Side-chain swaps in an antibody Fv designed against the toxin RelE

The target was RelE, the toxin of a bacterial addiction module.

Target sequence: MAYRLRFSPAVNKQIRKLDRPVAARIKRYLMNLDLTNPRSSGKPLAGDGGFWRYRAGDYRILATISDEEIIVLVVAISHRRQVYRQK

Starting antibody Fv: VH: QVQLQQSGPRLVRPSQTLSLTCAISGDTSGIGQPFWSWIRQSPSRGLEWLGRTLLVPGGFDDYAVSVKSRITVNPDTSRNQFTLQLNSVTPEDTALYYCAREHLSPSRGVFYFDYWGQGTLVTVSS VL: QSALTQPASVSGSPGQSITISCTGTSSDVEDLNYVSWYQQHPDKAPKVLLYELNKRPSGVSSRFSGSKSGNTASLTISGLQAEDQADYHCSSEVDVNKWVFGGGTKLTVL

All structures and outcomes described here came from computational prediction, and none was measured in a laboratory. Binder residues carry H: for the heavy chain or L: for the light, and are numbered sequentially along each chain; residues without a prefix are the target's.

In the starting design, the heavy chain lay across the target's strands and nearby loops. H:Phe35, H:Leu54, H:Phe60, H:Leu104 and H:Phe111 covered a nonpolar patch formed by Phe51, Leu62, Val75 and Ala76, while H:Asp61 made salt bridges with Arg60 and Arg81. The light chain faced the helix running from Pro9 to Lys17, where L:Asp28 and L:Asp95 paired with Lys17. Each variant was built on, and compared with, the best design so far, called the incumbent.

1. H:R108G removed a CDR-H3 arginine that only grazed Ser8, Pro9 and Leu73. Where this swap was made, predicted affinity fell steeply, and the starting design stayed. The variant could not be placed reliably on the target. Such faint contacts do not explain the loss, although glycine may have left the loop too flexible.

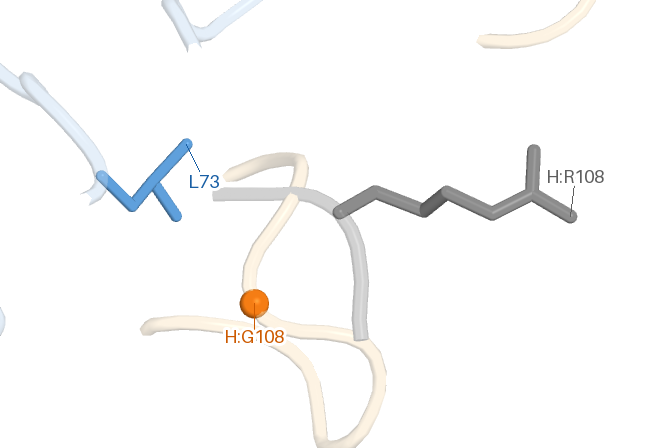
H:R108G near Leu73, with the old side chain in gray, the new residue in orange and the target in blue. In every panel, a dashed line is a polar contact in that particular model; some don't hold up in repeat predictions, and the text doesn't count them.

2. H:L104R put a charge in place of the CDR-H3 leucine resting on Val75. With this swap, the variant likely ranked below the incumbent as a binder. The arginine merely brushed Thr64 and Val75, and H:Phe111 lost its hold on Val75, though H:Asp61 gained a backbone hydrogen bond to Arg60. A charged group that prefers water probably suited this nonpolar patch poorly.

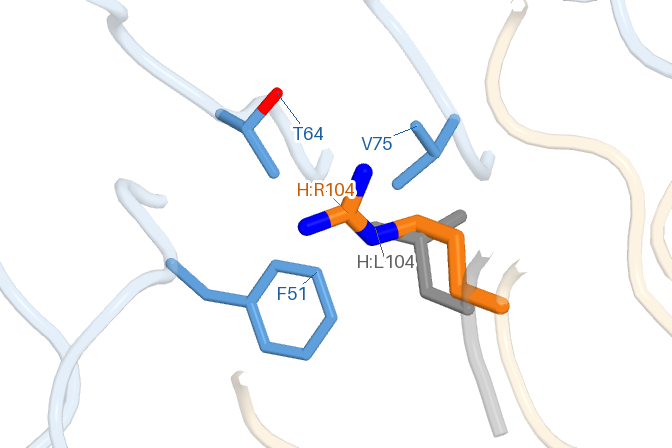
H:L104R with target residues Phe51, Thr64 and Val75.

3. H:V56W enlarged a CDR-H2 valine at the fringe of Leu45 and Ala46, while L:V94E replaced a CDR-L3 valine just within reach of Lys13 and Lys17. Introduced together, they were a predicted setback for binding. The tryptophan lay against Leu45 and Arg53, and both the new glutamate and L:Asp31 formed salt bridges with Lys13. These added contacts leave the decline unexplained, and neither swap could be blamed alone.

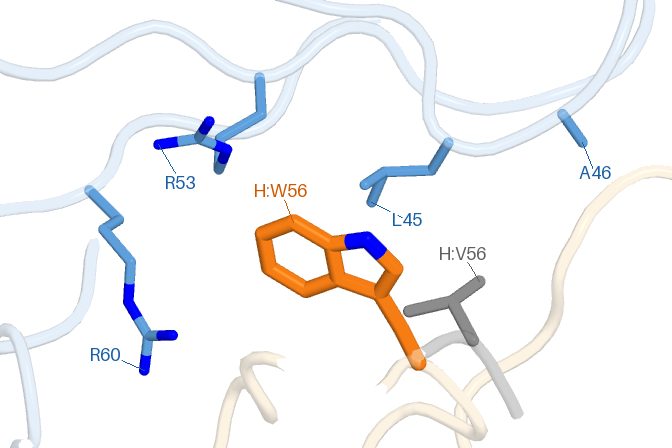
H:V56W among target residues Leu45, Ala46, Arg53 and Arg60.

4. H:P34A replaced a CDR-H1 proline that had no lasting contact with the target. For this variant, the computed strength of binding grew greatly, and it became the incumbent. The alanine only skimmed Phe51, and H:Leu104 ceased to pack against Val75, so direct contacts hardly account for the gain. Proline's ring restricts the backbone, and removing it may have let the flanking H:Gln33 and H:Phe35 settle more comfortably.

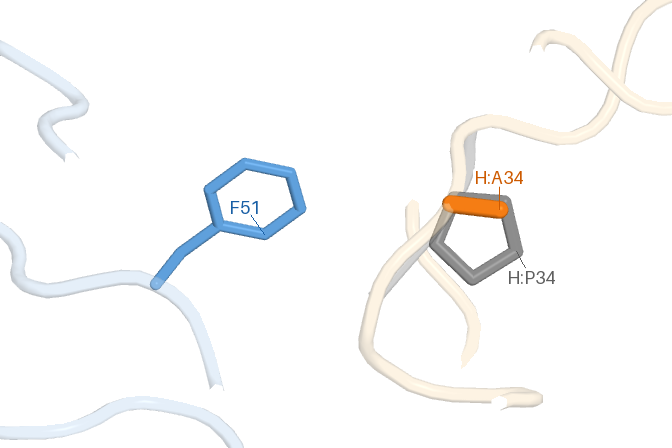
H:P34A beside the target's Phe51.

5. H:G109Y added an aromatic ring at a CDR-H3 glycine in glancing contact with Ser8, Leu73 and Val75. Applied to the incumbent, it yielded what was predicted to be a looser binder. The tyrosine leaned on Pro9 and Leu73, but H:Leu104 came away from Phe51. Making room for a side chain here may have disturbed the rest of the loop.

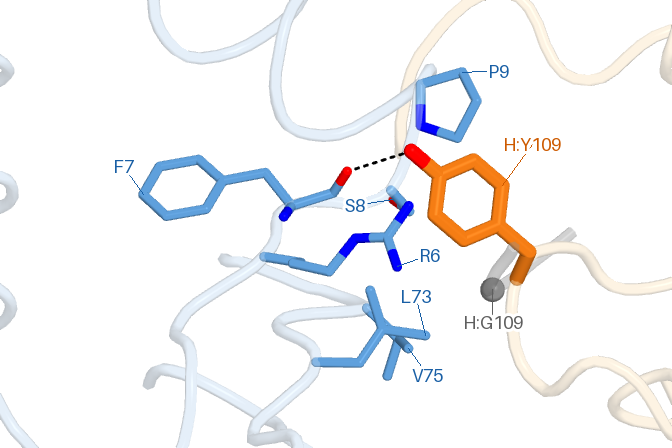
H:G109Y with target residues Arg6, Phe7, Ser8, Pro9, Leu73 and Val75.

6. H:F111M replaced the CDR-H3 ring that covered Val75, and L:E93K reversed the charge of a CDR-L3 residue lying against Ala10. Once both were introduced, the modelled interaction weakened sharply, and the pair was dropped. No dependable binding arrangement emerged. The lost ring could have mattered, as could a positive charge facing the lysine-bearing helix, but their effects were not separated.

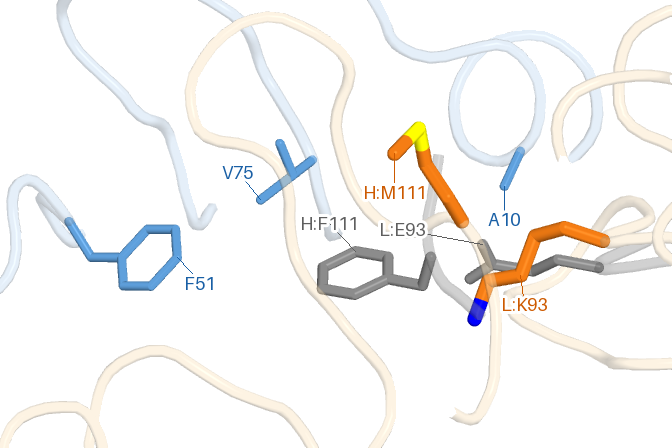
L:E93K and H:F111M with target residues Ala10, Phe51 and Val75.

7. H:F60L and H:D61Q altered neighbours in CDR-H2. The phenylalanine had spanned Arg60, Leu62, Ala76 and Ser78, and the aspartate had held a salt bridge to Arg60 and a backbone hydrogen bond to Ser78. Where both swaps were made, expected affinity dropped far below the incumbent's. Leucine retained only Arg60 and glutamine found no stable partner, although H:Leu104 regained Val75. Losing a broad ring and a charge pair together probably undid this part of the interface.

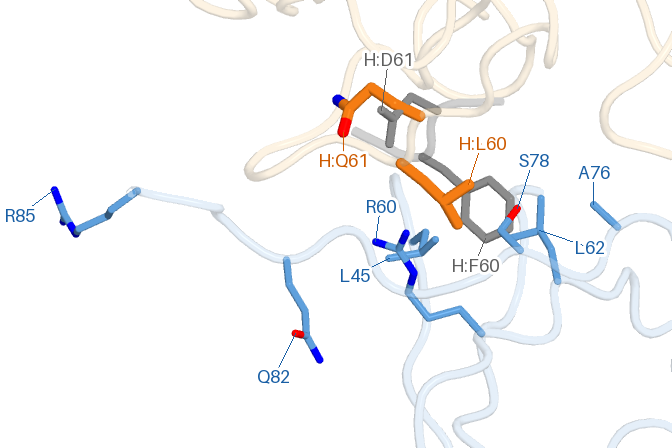
H:F60L and H:D61Q with target residues including Arg60, Leu62, Ala76 and Ser78.

8. H:L55M changed a CDR-H2 leucine without a regular target partner, and H:R108K changed the arginine skirting Ser8, Pro9 and Leu73. With these swaps, the design was expected to rank below the incumbent as a binder. Methionine likewise stayed out of steady contact, and lysine kept the same light touches and the same charge. The contacts offered no explanation for the decline.

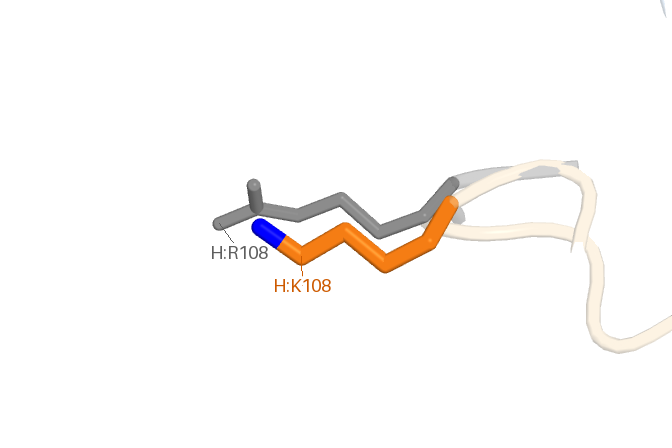
H:R108K, with no target residue near enough to be drawn.

9. H:L54V shortened the CDR-H2 leucine seated on Phe51 and Leu62, while H:R108Y replaced the arginine at the edge of Ser8, Pro9 and Leu73. Introduced into the incumbent, the pair was a major setback for predicted binding. The variant's position on the target was too uncertain to assign contacts. Valine may have fallen short of the nonpolar patch, or CDR-H3 may have depended on its arginine, or both.

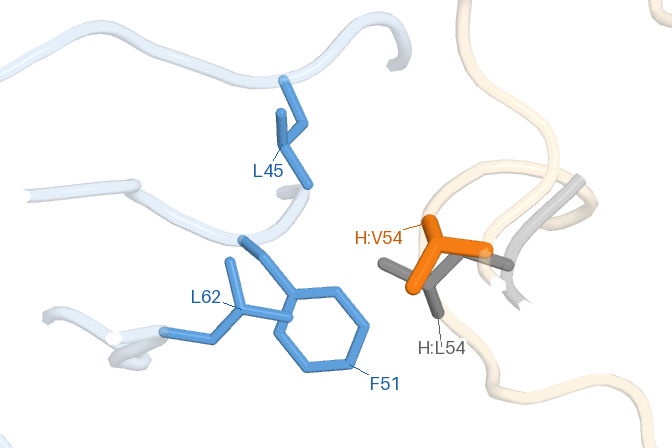
H:L54V with target residues Leu45, Phe51 and Leu62.

10. H:Q33K replaced a CDR-H1 glutamine that hydrogen-bonded to the backbone of Asp48 and rested on Gly50; H:G109S replaced the glycine that grazed Ser8, Leu73 and Val75. For this variant, the computed strength of binding shrank severely. Lysine stayed on Gly50, serine hydrogen-bonded to Arg6, and H:Arg108 met Ser66. However, H:Asp61 lost its bonds to Arg60 and Ser78, and H:Asp62 also lost Ser78. The swaps may have shifted the Fv, gaining local contacts at the expense of a polar anchor elsewhere.

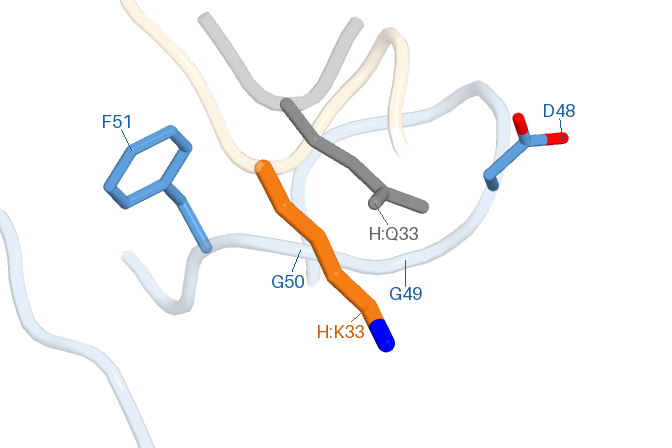
H:Q33K beside target residues Asp48, Gly49, Gly50 and Phe51.

11. H:R108G was tried again, now alongside H:Ala34, with the arginine still only brushing Ser8, Pro9 and Leu73. Applied to this incumbent, it yielded a much looser binder in the prediction. This time the complex could be modelled, and glycine kept just a faint contact with Pro9. A large loss in both backgrounds suggested that arginine served some purpose beyond its visible contacts, perhaps supporting the loop's shape.

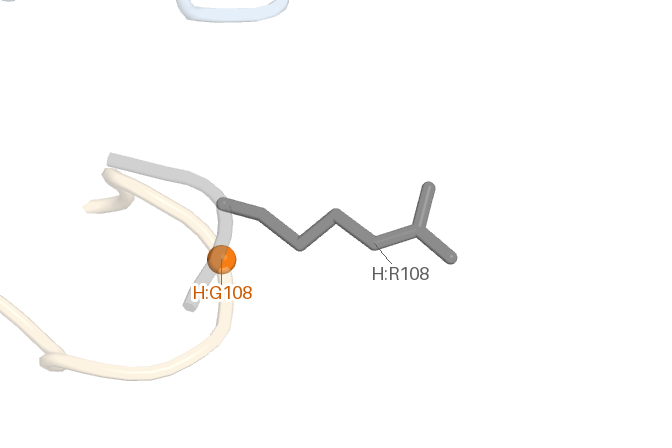
H:R108G, with no target residue lying close enough to appear.

12. H:F35Y added a hydroxyl to the CDR-H1 ring on Leu62 and Ala76, and L:Y34D put an acid in place of the CDR-L1 tyrosine on Pro9. Once they were introduced, the predicted interaction strengthened, and both were carried forward. H:Tyr35 packed only against Leu62, while L:Asp34 kept Pro9 and added a salt bridge to Lys13. L:Ser92 also hydrogen-bonded to Lys13, and H:Asp61 gained a backbone bond to Arg60, though H:Phe60 left Ala76. Better pairing of Lys13 was a plausible cause, but neither swap was tested alone.

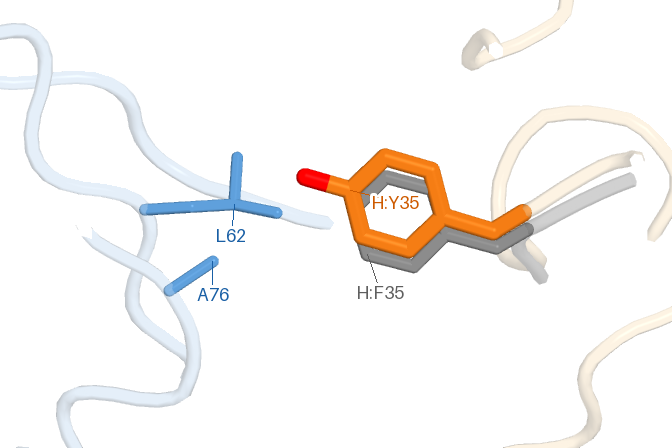
H:F35Y with target residues Leu62 and Ala76.

13. H:L54I reshaped the leucine on Phe51 and Leu62, and H:D61W replaced the aspartate bonded to Arg60 and Ser78. Where these swaps were made, modelled affinity plunged. Isoleucine held only Phe51, and tryptophan lay on Gln82 and Val83 instead of the aspartate's partners. L:Asp28 gained a backbone bond to Lys13, but in the framework H:Asp62 lost Ser78, H:Tyr63 stopped packing against Arg81, and H:Ile71 lost its bond to Arg81. Besides removing a salt bridge, the bulky ring may have pried this edge open.

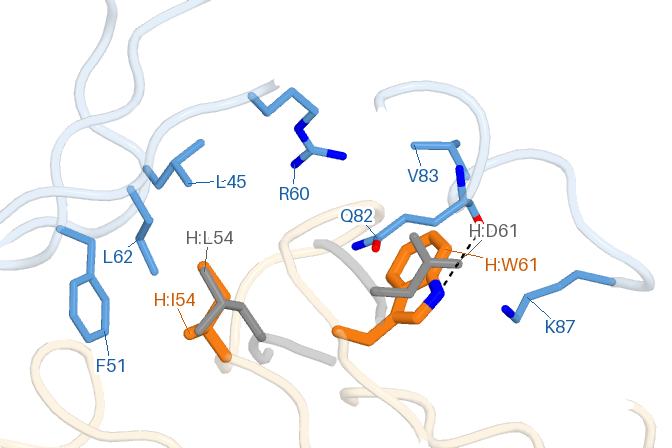
H:D61W and H:L54I with target residues including Phe51, Arg60, Leu62, Gln82 and Val83.

14. H:Y35M exchanged the ring on Leu62 for a flexible chain, and H:D61E lengthened the acid that engaged Arg60 and Ser78. With both, the variant likely stood below the incumbent as a binder. Methionine scarcely reached Leu62 and Ala76. Glutamate kept the Arg60 salt bridge and the Ser78 bond but lost the backbone bond to Arg60. Looser packing or altered acid geometry may have outweighed the contacts gained by H:Phe60 on Ala76 and L:Asp95 on Lys13.

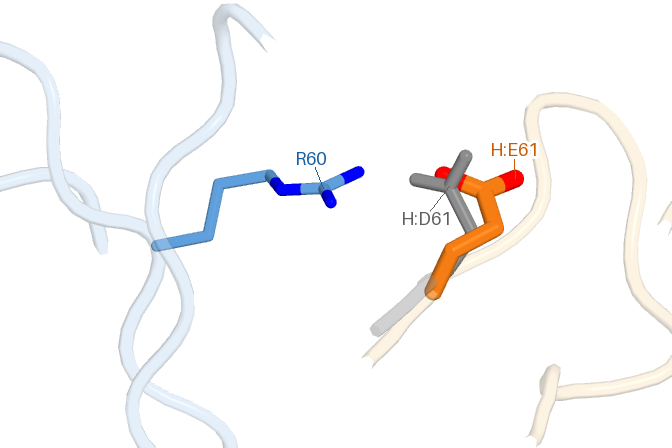
H:D61E beside the target's Arg60.

15. H:P106R replaced a CDR-H3 proline in slight contact with Leu73, and L:D95A trimmed a CDR-L3 aspartate that lay against Gln14 and Lys17 and formed a salt bridge with the latter. Introduced together, they were a predicted improvement for binding and gave a new incumbent. The arginine hydrogen-bonded to the backbone of Gly49. Alanine kept the packing without the salt bridge, and L:Ser27 gained a hydrogen bond to Lys17. The new bonds may have repaid that loss, especially as L:Asp28 still paired with Lys17, though each swap's share remained unknown.

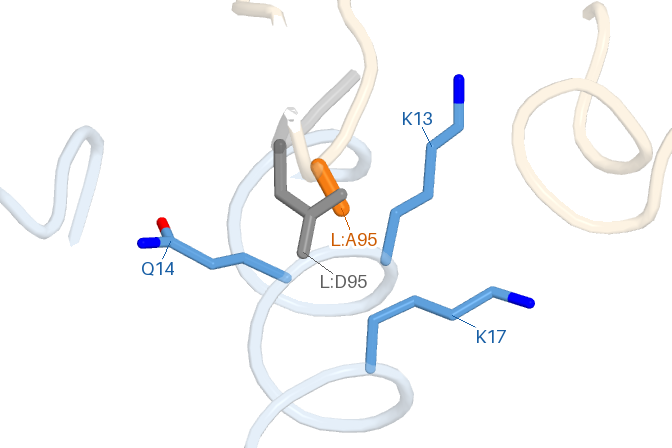
L:D95A with target residues Lys13, Gln14 and Lys17.

16. L:D28Q and L:D34M neutralized CDR-L1 acids, the first paired with Lys17 and the second paired with Lys13 while resting on Pro9. For this variant, the expected strength of binding shrank, and the incumbent stayed. Glutamine only grazed Lys13, while methionine spread over Pro9, Ala10 and Lys13. Both salt bridges vanished, as did the lysines' bonds to L:Ser27 and L:Ser92 and the contact of H:Phe60 with Leu45, although H:Asp61 gained a bridge to Arg81. Nonpolar packing apparently could not replace the polar network around the lysines.

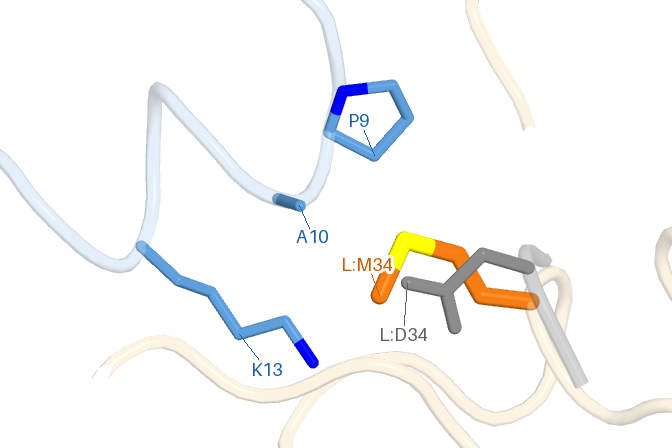
L:D34M with target residues Pro9, Ala10 and Lys13.

The best design overall was variant 15, which carried H:P34A, H:F35Y, H:P106R, L:Y34D and L:D95A. It was predicted to bind far better than the starting design, and its interface was modelled with confidence.

Final sequence: VH: QVQLQQSGPRLVRPSQTLSLTCAISGDTSGIGQAYWSWIRQSPSRGLEWLGRTLLVPGGFDDYAVSVKSRITVNPDTSRNQFTLQLNSVTPEDTALYYCAREHLSRSRGVFYFDYWGQGTLVTVSS VL: QSALTQPASVSGSPGQSITISCTGTSSDVEDLNDVSWYQQHPDKAPKVLLYELNKRPSGVSSRFSGSKSGNTASLTISGLQAEDQADYHCSSEVAVNKWVFGGGTKLTVL

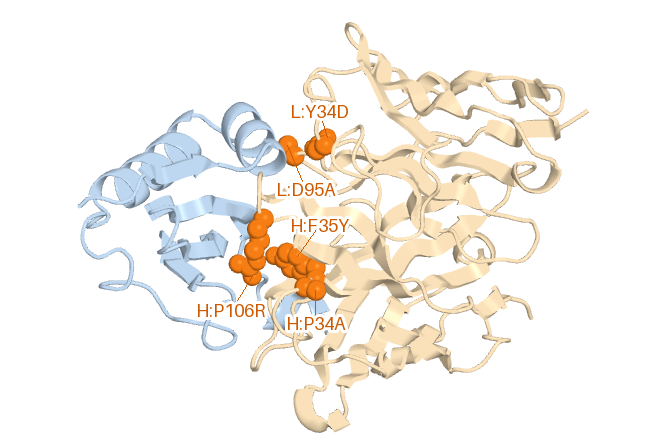
The whole final complex, with the target in pale blue, the binder in pale orange and the side chains that differ from the start as orange spheres.

The predictions favored a binder that covered RelE's nonpolar patch and offered acids to the basic residues around it. Aromatic rings at H:35, H:60 and H:111, with leucines at H:54 and H:104, covered Leu45, Phe51, Leu62, Val75 and Ala76. A short acid at H:61 held Arg60, supported by framework bonds from H:Asp62 to Ser78 and from H:Tyr63 and H:Ile71 to Arg81. On the helix, aspartates at L:28 and L:34 met Lys17 and Lys13, aided by serines. Alanine in place of proline at H:34 was the only gain traced to a single swap; H:Tyr35 with L:Asp34, and H:Arg106 with L:Ala95, were favored as pairs.

The predictions argued against arginine at H:104, bulk at H:109 and giving up the arginine at H:108, however marginal it looked. On the less direct evidence of paired swaps, they also disfavored replacing H:Asp61 or H:Leu54, trading the heavy chain's contact rings for aliphatic chains, neutralizing the CDR-L1 acids and placing lysine at L:93. Extra contacts alone were a poor guide, since several variants gained them and were still predicted to bind less well.